# Designing a minibinder against pyruvate carboxylase subunit B

A tryptophan, the only one in the target sequence, sits on a largely helical surface among tyrosines, leucines and charged side chains. That surface belongs to pyruvate carboxylase subunit B from Geoglobus acetivorans, and the sequence used may represent just one domain of the protein.

Target sequence: MSVYHDLKKSLEKYFEDVREGGFSYKRIEWELDNLIYPYIGNFLATGDISRDEARELFRYCEERLKEFREDL

Starting binder, a minibinder of 91 residues: GWREAAEELLGRYSPELAERVRRFLEKAERRGQENNVKLAVYLLLRGAGPEAEFFIEHLERQAERNPRVDPEVVRELREIAEEILEERRRA

A model of the two together, with the target as the first chain:
Amino acid sequence: MSVYHDLKKSLEKYFEDVREGGFSYKRIEWELDNLIYPYIGNFLATGDISRDEARELFRYCEERLKEFREDL
Amino acid sequence: GWREAAEELLGRYSPELAERVRRFLEKAERRGQENNVKLAVYLLLRGAGPEAEFFIEHLERQAERNPRVDPEVVRELREIAEEILEERRRA
């Protein structure tokens, strides 16, 4: 399984669990900005995922984050 | 930021474990590995063990083939993960 697909699967699990846990938009946003995006960025910097793959992962995370805005 | 949030969570753990996690994070930073490990550590500390497990497994696979992922740091991350999970089970 590629690095991209491993990362995507891990992110899917992450969002499933924060949704079940009822986390606020602001808390999820903080975890993305401070923890998840730097993690993805490391594999982009090493060349283990392409720029297009990284963009797709970032876009996936931003789209999932929008789903929590109804808590505002 | 994240270090302050992690420190708040560490206050919920025994002083011995908290100090071990701090020493690990300092080591990871010196080896350029902080961004690889801080996600898993934070998730473990806040009680998200299953989510952290996925990221740890990914790092373990990468340590076998990716020179920018330090296998010693990842092995220690696994040890710390088990210690955090054990303390949470007892609480």
């Amino acid at each position: 399984m590629s690095v991209y697909h491993d990362l995507k699967k891990s992110l899917e699990k992450y969002f499933e669990d924060v949704r079940e846990g009822g986390f606020s938009y602001k808390r999820i946003e903080w975890e993305l900005d401070n923890l998840i995006y730097p993690y993805i960025g490391n594999f982009l910097a090493t060349g283990d995922i392409s720029r297009d793959e990284a963009r797709e992962l970032f876009r996936y995370c931003e789209e999932r984050l929008k789903e929590f805005r109804e808590d505002l | 930021g994240w270090r302050e949030a992690a420190e708040e969570l560490l206050g919920r753990y025994s002083p011995e474990l908290a100090e071990r996690v701090r020493r690990f994070l300092e080591k990871a930073e010196r080896r350029g590995q902080e961004n690889n490990v801080k996600l898993a550590v934070y998730l473990l500390l806040r009680g998200a063990g299953p989510e952290a497990e996925f990221f740890i497994e990914h790092l373990e696979r990468q340590a076998e083939r990716n020179p920018r992922v330090d296998p010693e740091v990842v092995r220690e991350l696994r040890e710390i993960a088990e210690e955090i999970l054990e303390e949470r089970r007892r609480a």

All structures and binding outcomes described here came from computation, and none was measured. Each variant was built on the running best, initially the starting binder, and compared with it. Substitutions always refer to the binder.

## 1. W2F

Trp2, in the binder's first helix, rested against target Trp30 and Leu35. Replacing it with phenylalanine was predicted to leave binding about the same, and the substitution was not kept. Phe2 still reached Leu35 but no longer lay against Trp30. The smaller aromatic ring apparently covered enough of this hydrophobic patch.

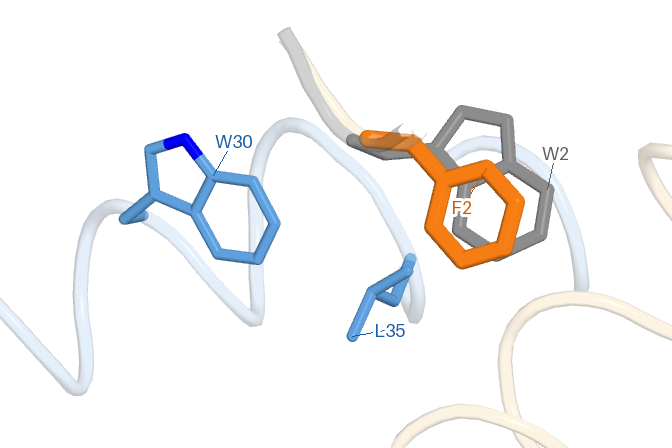
W2F beside target Trp30 and Leu35, with the old side chain in gray, the new one in orange and target residues in blue. Only one of the repeated predictions is pictured each time, with dashes for its possible hydrogen bonds; the text counts only contacts that most of the models share.

## 2. G1M

G1M added a side chain at the binder's N-terminus, where Gly1 only grazed target Trp30. Predicted binding hardly moved, so the starting binder remained the running best. Met1 also did no more than brush Trp30, which suggested that the terminus contributed little. Elsewhere, binder Phe55 gained contact with target Tyr14 and lost a backbone hydrogen bond to Tyr39.

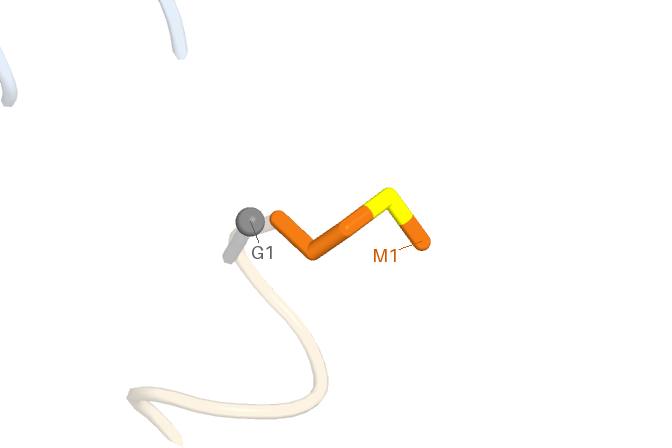
G1M in close-up, with no target residue near enough to be drawn.

## 3. F54E

Phe54, in the binder's fourth helix, lay against target Ser10 and Lys13. With glutamate in its place, the binder was predicted to bind more tightly, and this variant became the running best. Glu54 touched the same two residues, so the contacts alone did not explain the gain. An acidic side chain may have suited these polar, partly positive surroundings better than a hydrophobic ring, although no salt bridge appeared.

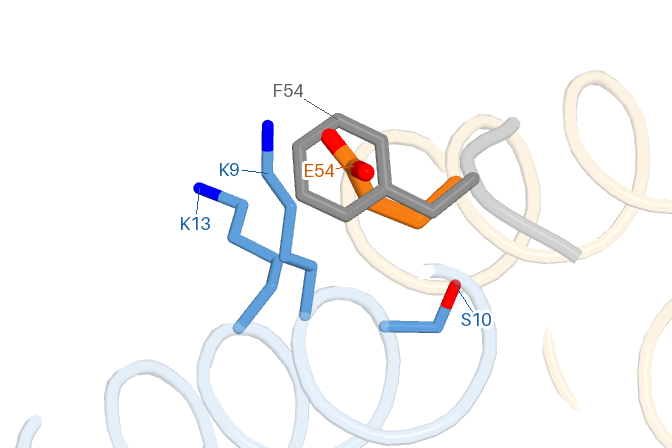
F54E with target Lys9, Ser10 and Lys13.

## 4. W2M

Methionine was next tried in place of Trp2, the binder's contact with target Trp30 and Leu35. The substitution was predicted to weaken binding sharply and was discarded. No reliable bound arrangement emerged, so new contacts could not be read. Since phenylalanine had been tolerated, the position probably needed a flat, rigid ring that a flexible hydrophobic chain could not replace.

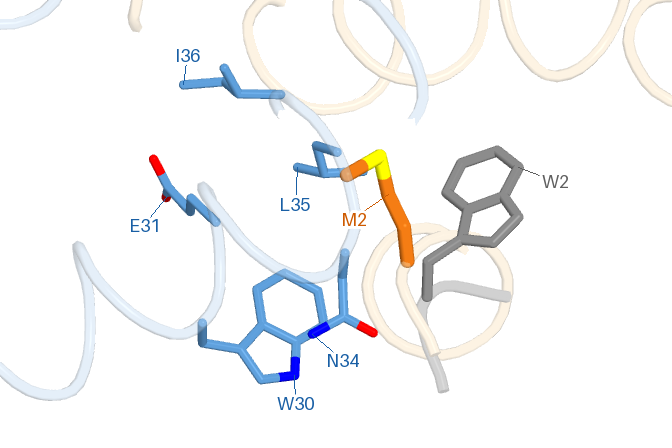
W2M, laid onto the earlier design's pose, with target Trp30, Glu31, Asn34, Leu35 and Ile36.

## 5. L43N

Leu43, in the binder's third helix, leaned on target Tyr14. The asparagine variant was predicted to bind far more weakly and was not kept. The binder could no longer be placed on the target with confidence. Asparagine is close to leucine in size, but its polar amide was probably a poor substitute for a hydrocarbon surface against the tyrosine ring.

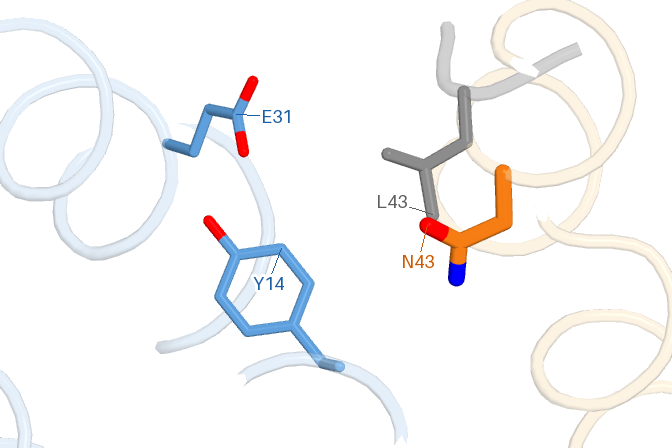
L43N with target Tyr14 and Glu31.

## 6. L43K

L43K put lysine at the same site, where leucine had contacted target Tyr14. A large loss of binding was predicted, and Leu43 stayed. The model again gave no dependable complex. Although target Glu31 was nearby, any attraction to it seemingly failed to offset putting a charge into a hydrophobic contact.

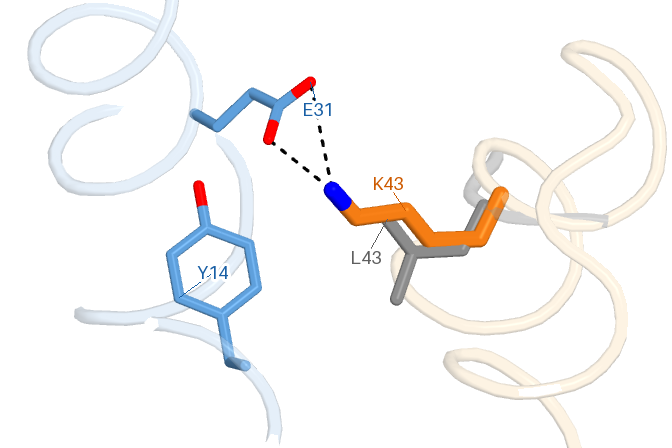
L43K with target Tyr14 and Glu31.

## 7. K38I

Lys38, in the binder's third helix, hydrogen-bonded to the backbone of target Asn34 and lay along Leu35 and Pro38. Isoleucine here was predicted to weaken binding greatly and was rejected. The variant's position on the target was uncertain. Lysine offers both a long hydrocarbon stem and a terminal hydrogen-bond donor, and the shorter, branched isoleucine probably could not do both jobs.

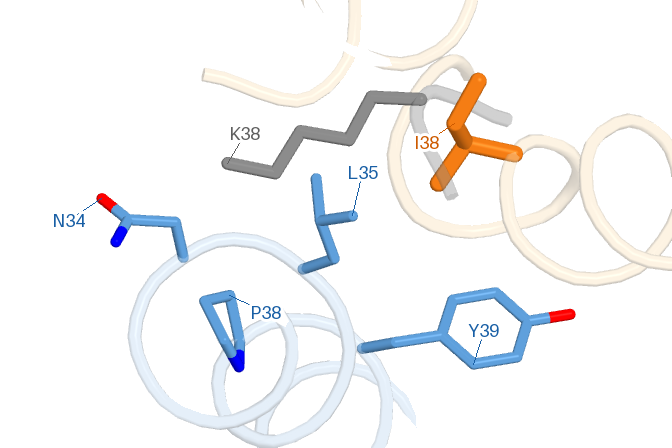
K38I with target Asn34, Leu35, Pro38 and Tyr39.

## 8. L39K/E54L

This variant changed binder Leu39, which nestled against target Leu35, Ile36 and Tyr39, along with Glu54, which touched Ser10 and Lys13. It was predicted to bind much more weakly, and neither substitution was kept. No trustworthy model of the complex resulted. Lysine in a hydrophobic cluster was a plausible cause, but the variant also removed the favorable glutamate, and the two effects could not be separated.

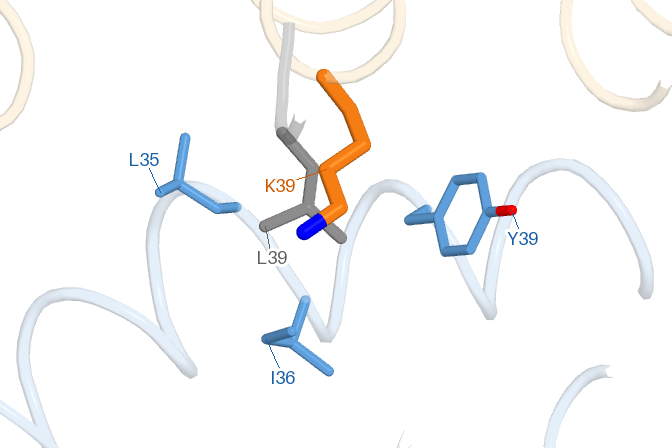
L39K with target Leu35, Ile36 and Tyr39.

## 9. N35E

Asn35, in the binder's third helix, sat against target Pro38. Predicted binding fell steeply with glutamate, leaving the running best unchanged. The binder found no well-defined placement. A longer, charged side chain may have fitted badly against the proline ring, though that single contact said little about why the loss was so large.

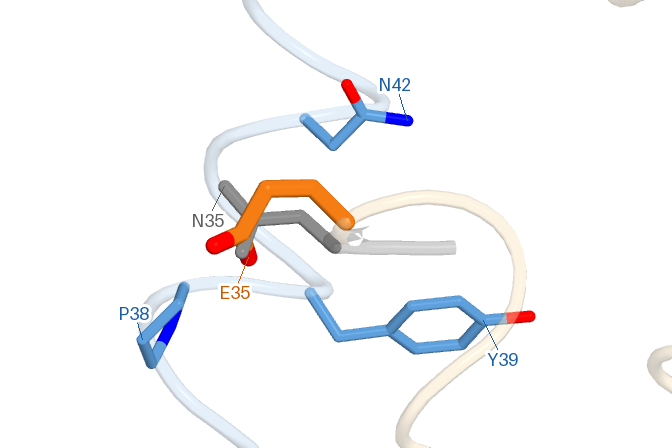
N35E with target Pro38, Tyr39 and Asn42.

## 10. L39S/R46N

Both substitutions fell in the binder's third helix. Leu39 contacted target Leu35, Ile36 and Tyr39, while Arg46 lay against Phe23 and formed a salt bridge with Glu31, close to the like-charged Arg27. Together they were predicted to weaken binding severely and were dropped. The bound structure was too uncertain to interpret. Serine would have supplied less hydrophobic surface and asparagine could not form the salt bridge, so either or both may have been responsible.

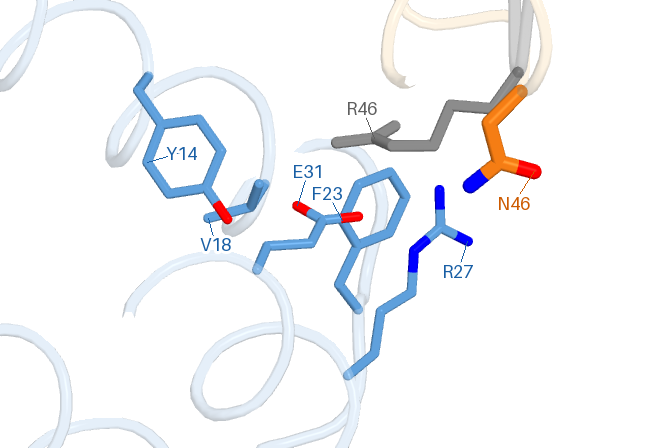
R46N with target Tyr14, Val18, Phe23, Arg27 and Glu31.

## 11. P50W/F55Y

In the binder's fourth helix, Pro50 lightly brushed target Lys13 and Asp17, and Phe55 rested on Ser10 and Tyr39. The variant carrying tryptophan and tyrosine at these positions was predicted to bind far more weakly and was set aside. It yielded no convincing complex. Both new side chains were larger and could have crowded the interface, but this variant alone could not assign the loss.

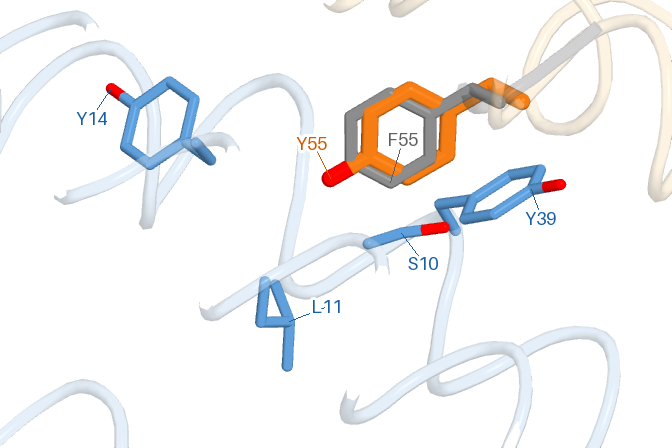
F55Y, from the double variant, with target Ser10, Leu11, Tyr14 and Tyr39.

## 12. F55Y

On its own, F55Y added just a hydroxyl to the binder ring that contacted target Ser10 and Tyr39. This too was predicted to weaken binding drastically, and Phe55 was retained. Once more, the binder could not be positioned reliably. The ring probably occupied a snug space with no room or partner for a hydroxyl. Because F55Y sufficed for a large loss, the effect of P50W remained unknown.

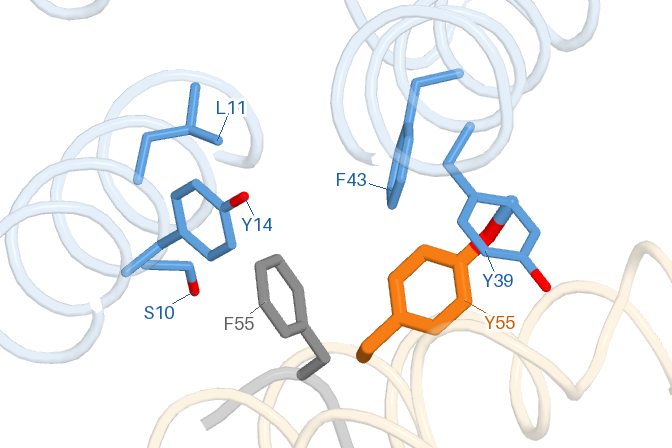
F55Y with target Ser10, Leu11, Tyr14, Tyr39 and Phe43.

## 13. E51S/Q62D

Binder Glu51 pressed against target Asp17, bringing like charges together, and Gln62, farther along the fourth helix, touched Phe43. Serine and aspartate at these positions were predicted to strengthen binding greatly, and the variant became the running best.

Ser51 made only light contact with target Lys13, Tyr14 and Asp17. Asp62 kept the Phe43 contact but came near another negative charge, Asp48. Relief of the repulsion at Asp17 was the more natural explanation, although neither substitution was tried alone and neither could be credited separately.

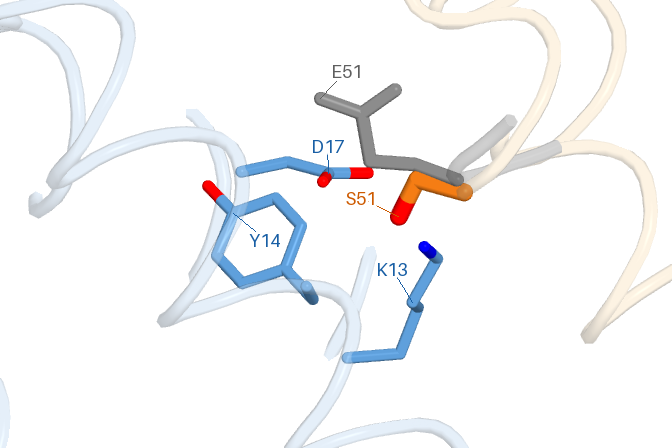
E51S with target Lys13, Tyr14 and Asp17.

## 14. R46Y

R46Y replaced the binder arginine that touched target Phe23, paired with Glu31 and sat near Arg27. The variant was predicted to bind much more weakly and was not carried forward. Tyr46 lay against Phe23 and Arg27 and hydrogen-bonded to the latter, but the salt bridge was gone. The pairing with Glu31 was apparently worth more than the new contacts and the removal of a like charge beside Arg27.

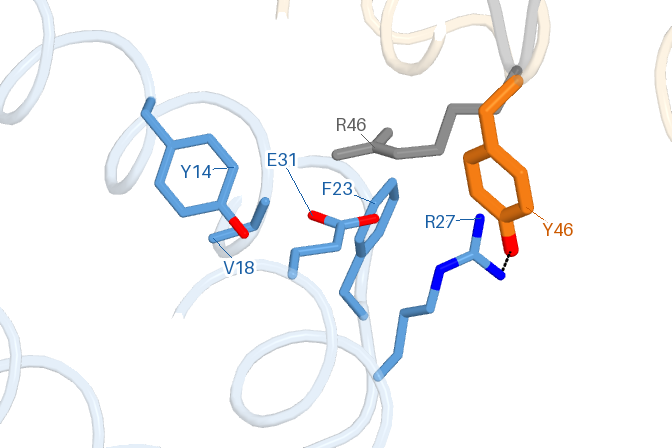
R46Y with target Tyr14, Val18, Phe23, Arg27 and Glu31.

## 15. H58N

In the running best, His58 of the fourth helix contacted target Asp6 and Leu7. Asparagine was predicted to strengthen binding by a wide margin and was carried forward.

Asn58 kept the Asp6 contact, gave up Leu7 and hydrogen-bonded to both Ser10 and Tyr39. Binder Pro50 also settled against target Lys13 and Asp17, and Ser51 against Lys13. The compact amide, able both to donate and to accept hydrogen bonds, probably matched the two hydroxyls and let the helix sit closer.

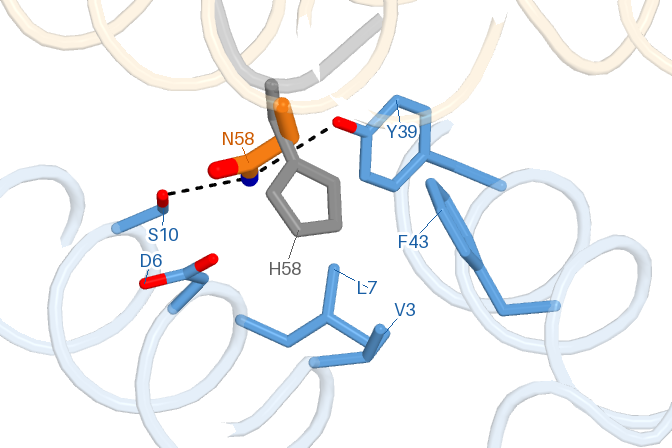
H58N with target Val3, Asp6, Leu7, Ser10, Tyr39 and Phe43.

## 16. L43F

L43F enlarged the binder side chain resting on target Tyr14 while keeping it hydrophobic. It was predicted to weaken binding substantially, so leucine stayed.

The new ring reached target Leu35 as well as Tyr14, but binder Tyr42 lost contact with Glu31, and Ser51 and Glu54 both lost Lys13. The extra bulk may have pushed neighboring residues off the target. Together with L43N and L43K, this suggested that both size and hydrophobicity mattered here.

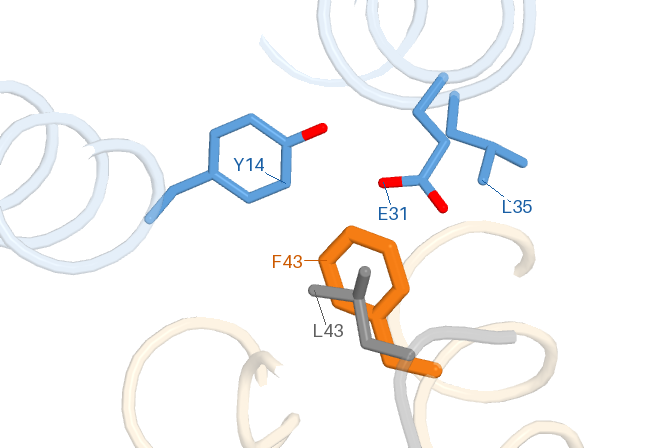
L43F with target Tyr14, Glu31 and Leu35.

## 17. P50G

Binder Pro50 now lay against target Lys13 and Asp17. Glycine made little difference to predicted binding and was not adopted. The Gly50 backbone hydrogen-bonded to Asp17, while Ser51 lost a hydrogen bond to that same residue. One interaction seemed to have been traded for another.

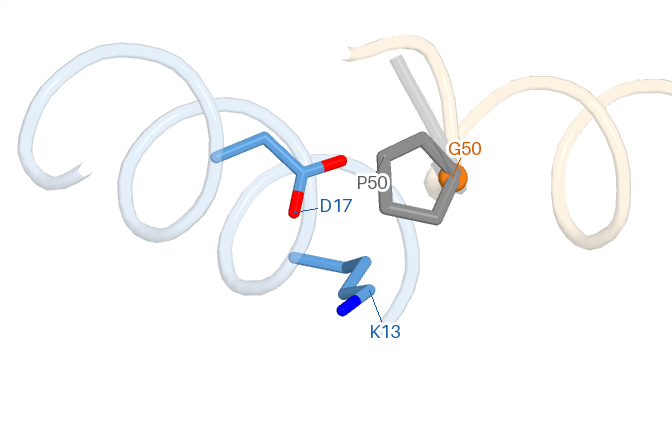
P50G with target Lys13 and Asp17.

## The final design

The overall best came from variant 15 and carried E51S/F54E/H58N/Q62D, all in the fourth helix. It was predicted to bind far more tightly than the starting binder, and its interface was modelled with confidence.

Final sequence: GWREAAEELLGRYSPELAERVRRFLEKAERRGQENNVKLAVYLLLRGAGPSAEEFIENLERDAERNPRVDPEVVRELREIAEEILEERRRA

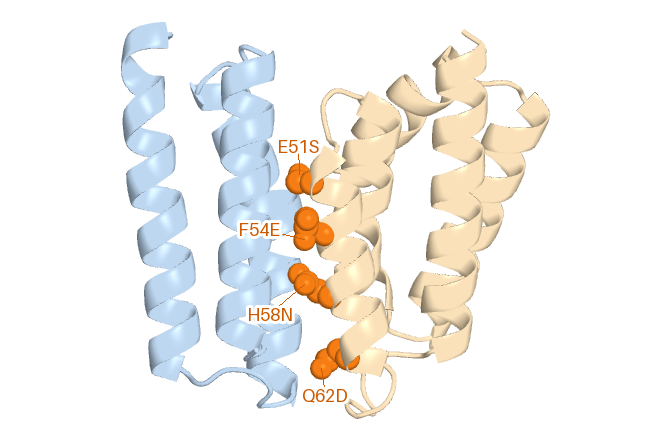
The whole final complex, with the target in pale blue, the binder in pale orange and side chains that differ from the start as orange spheres.

## What the target wanted

The predictions favored a closely fitted hydrophobic center, with an aromatic ring at binder position 2, Leu43 against target Tyr14, and Phe55 among Ser10, Leu11, Tyr14 and Tyr39. Binder Leu39 also sat in this center, though it was changed only in double variants. Along the third helix, the predictions favored Asn35 against target Pro38, Lys38 reaching the Asn34 backbone, and Arg46 paired with Glu31.

On the fourth helix, they favored polar side chains: glutamate at 54 beside target Lys13, and asparagine at 58 between Ser10 and Tyr39. A small, neutral serine at 51 near Asp17 was favored together with aspartate at 62. Positions 1 and 50 tolerated methionine and glycine, respectively.

The predictions argued against methionine at 2, glutamate at 35, isoleucine at 38, polar or bulkier residues at 43, loss of the salt bridge at 46, and even one added hydroxyl at 55.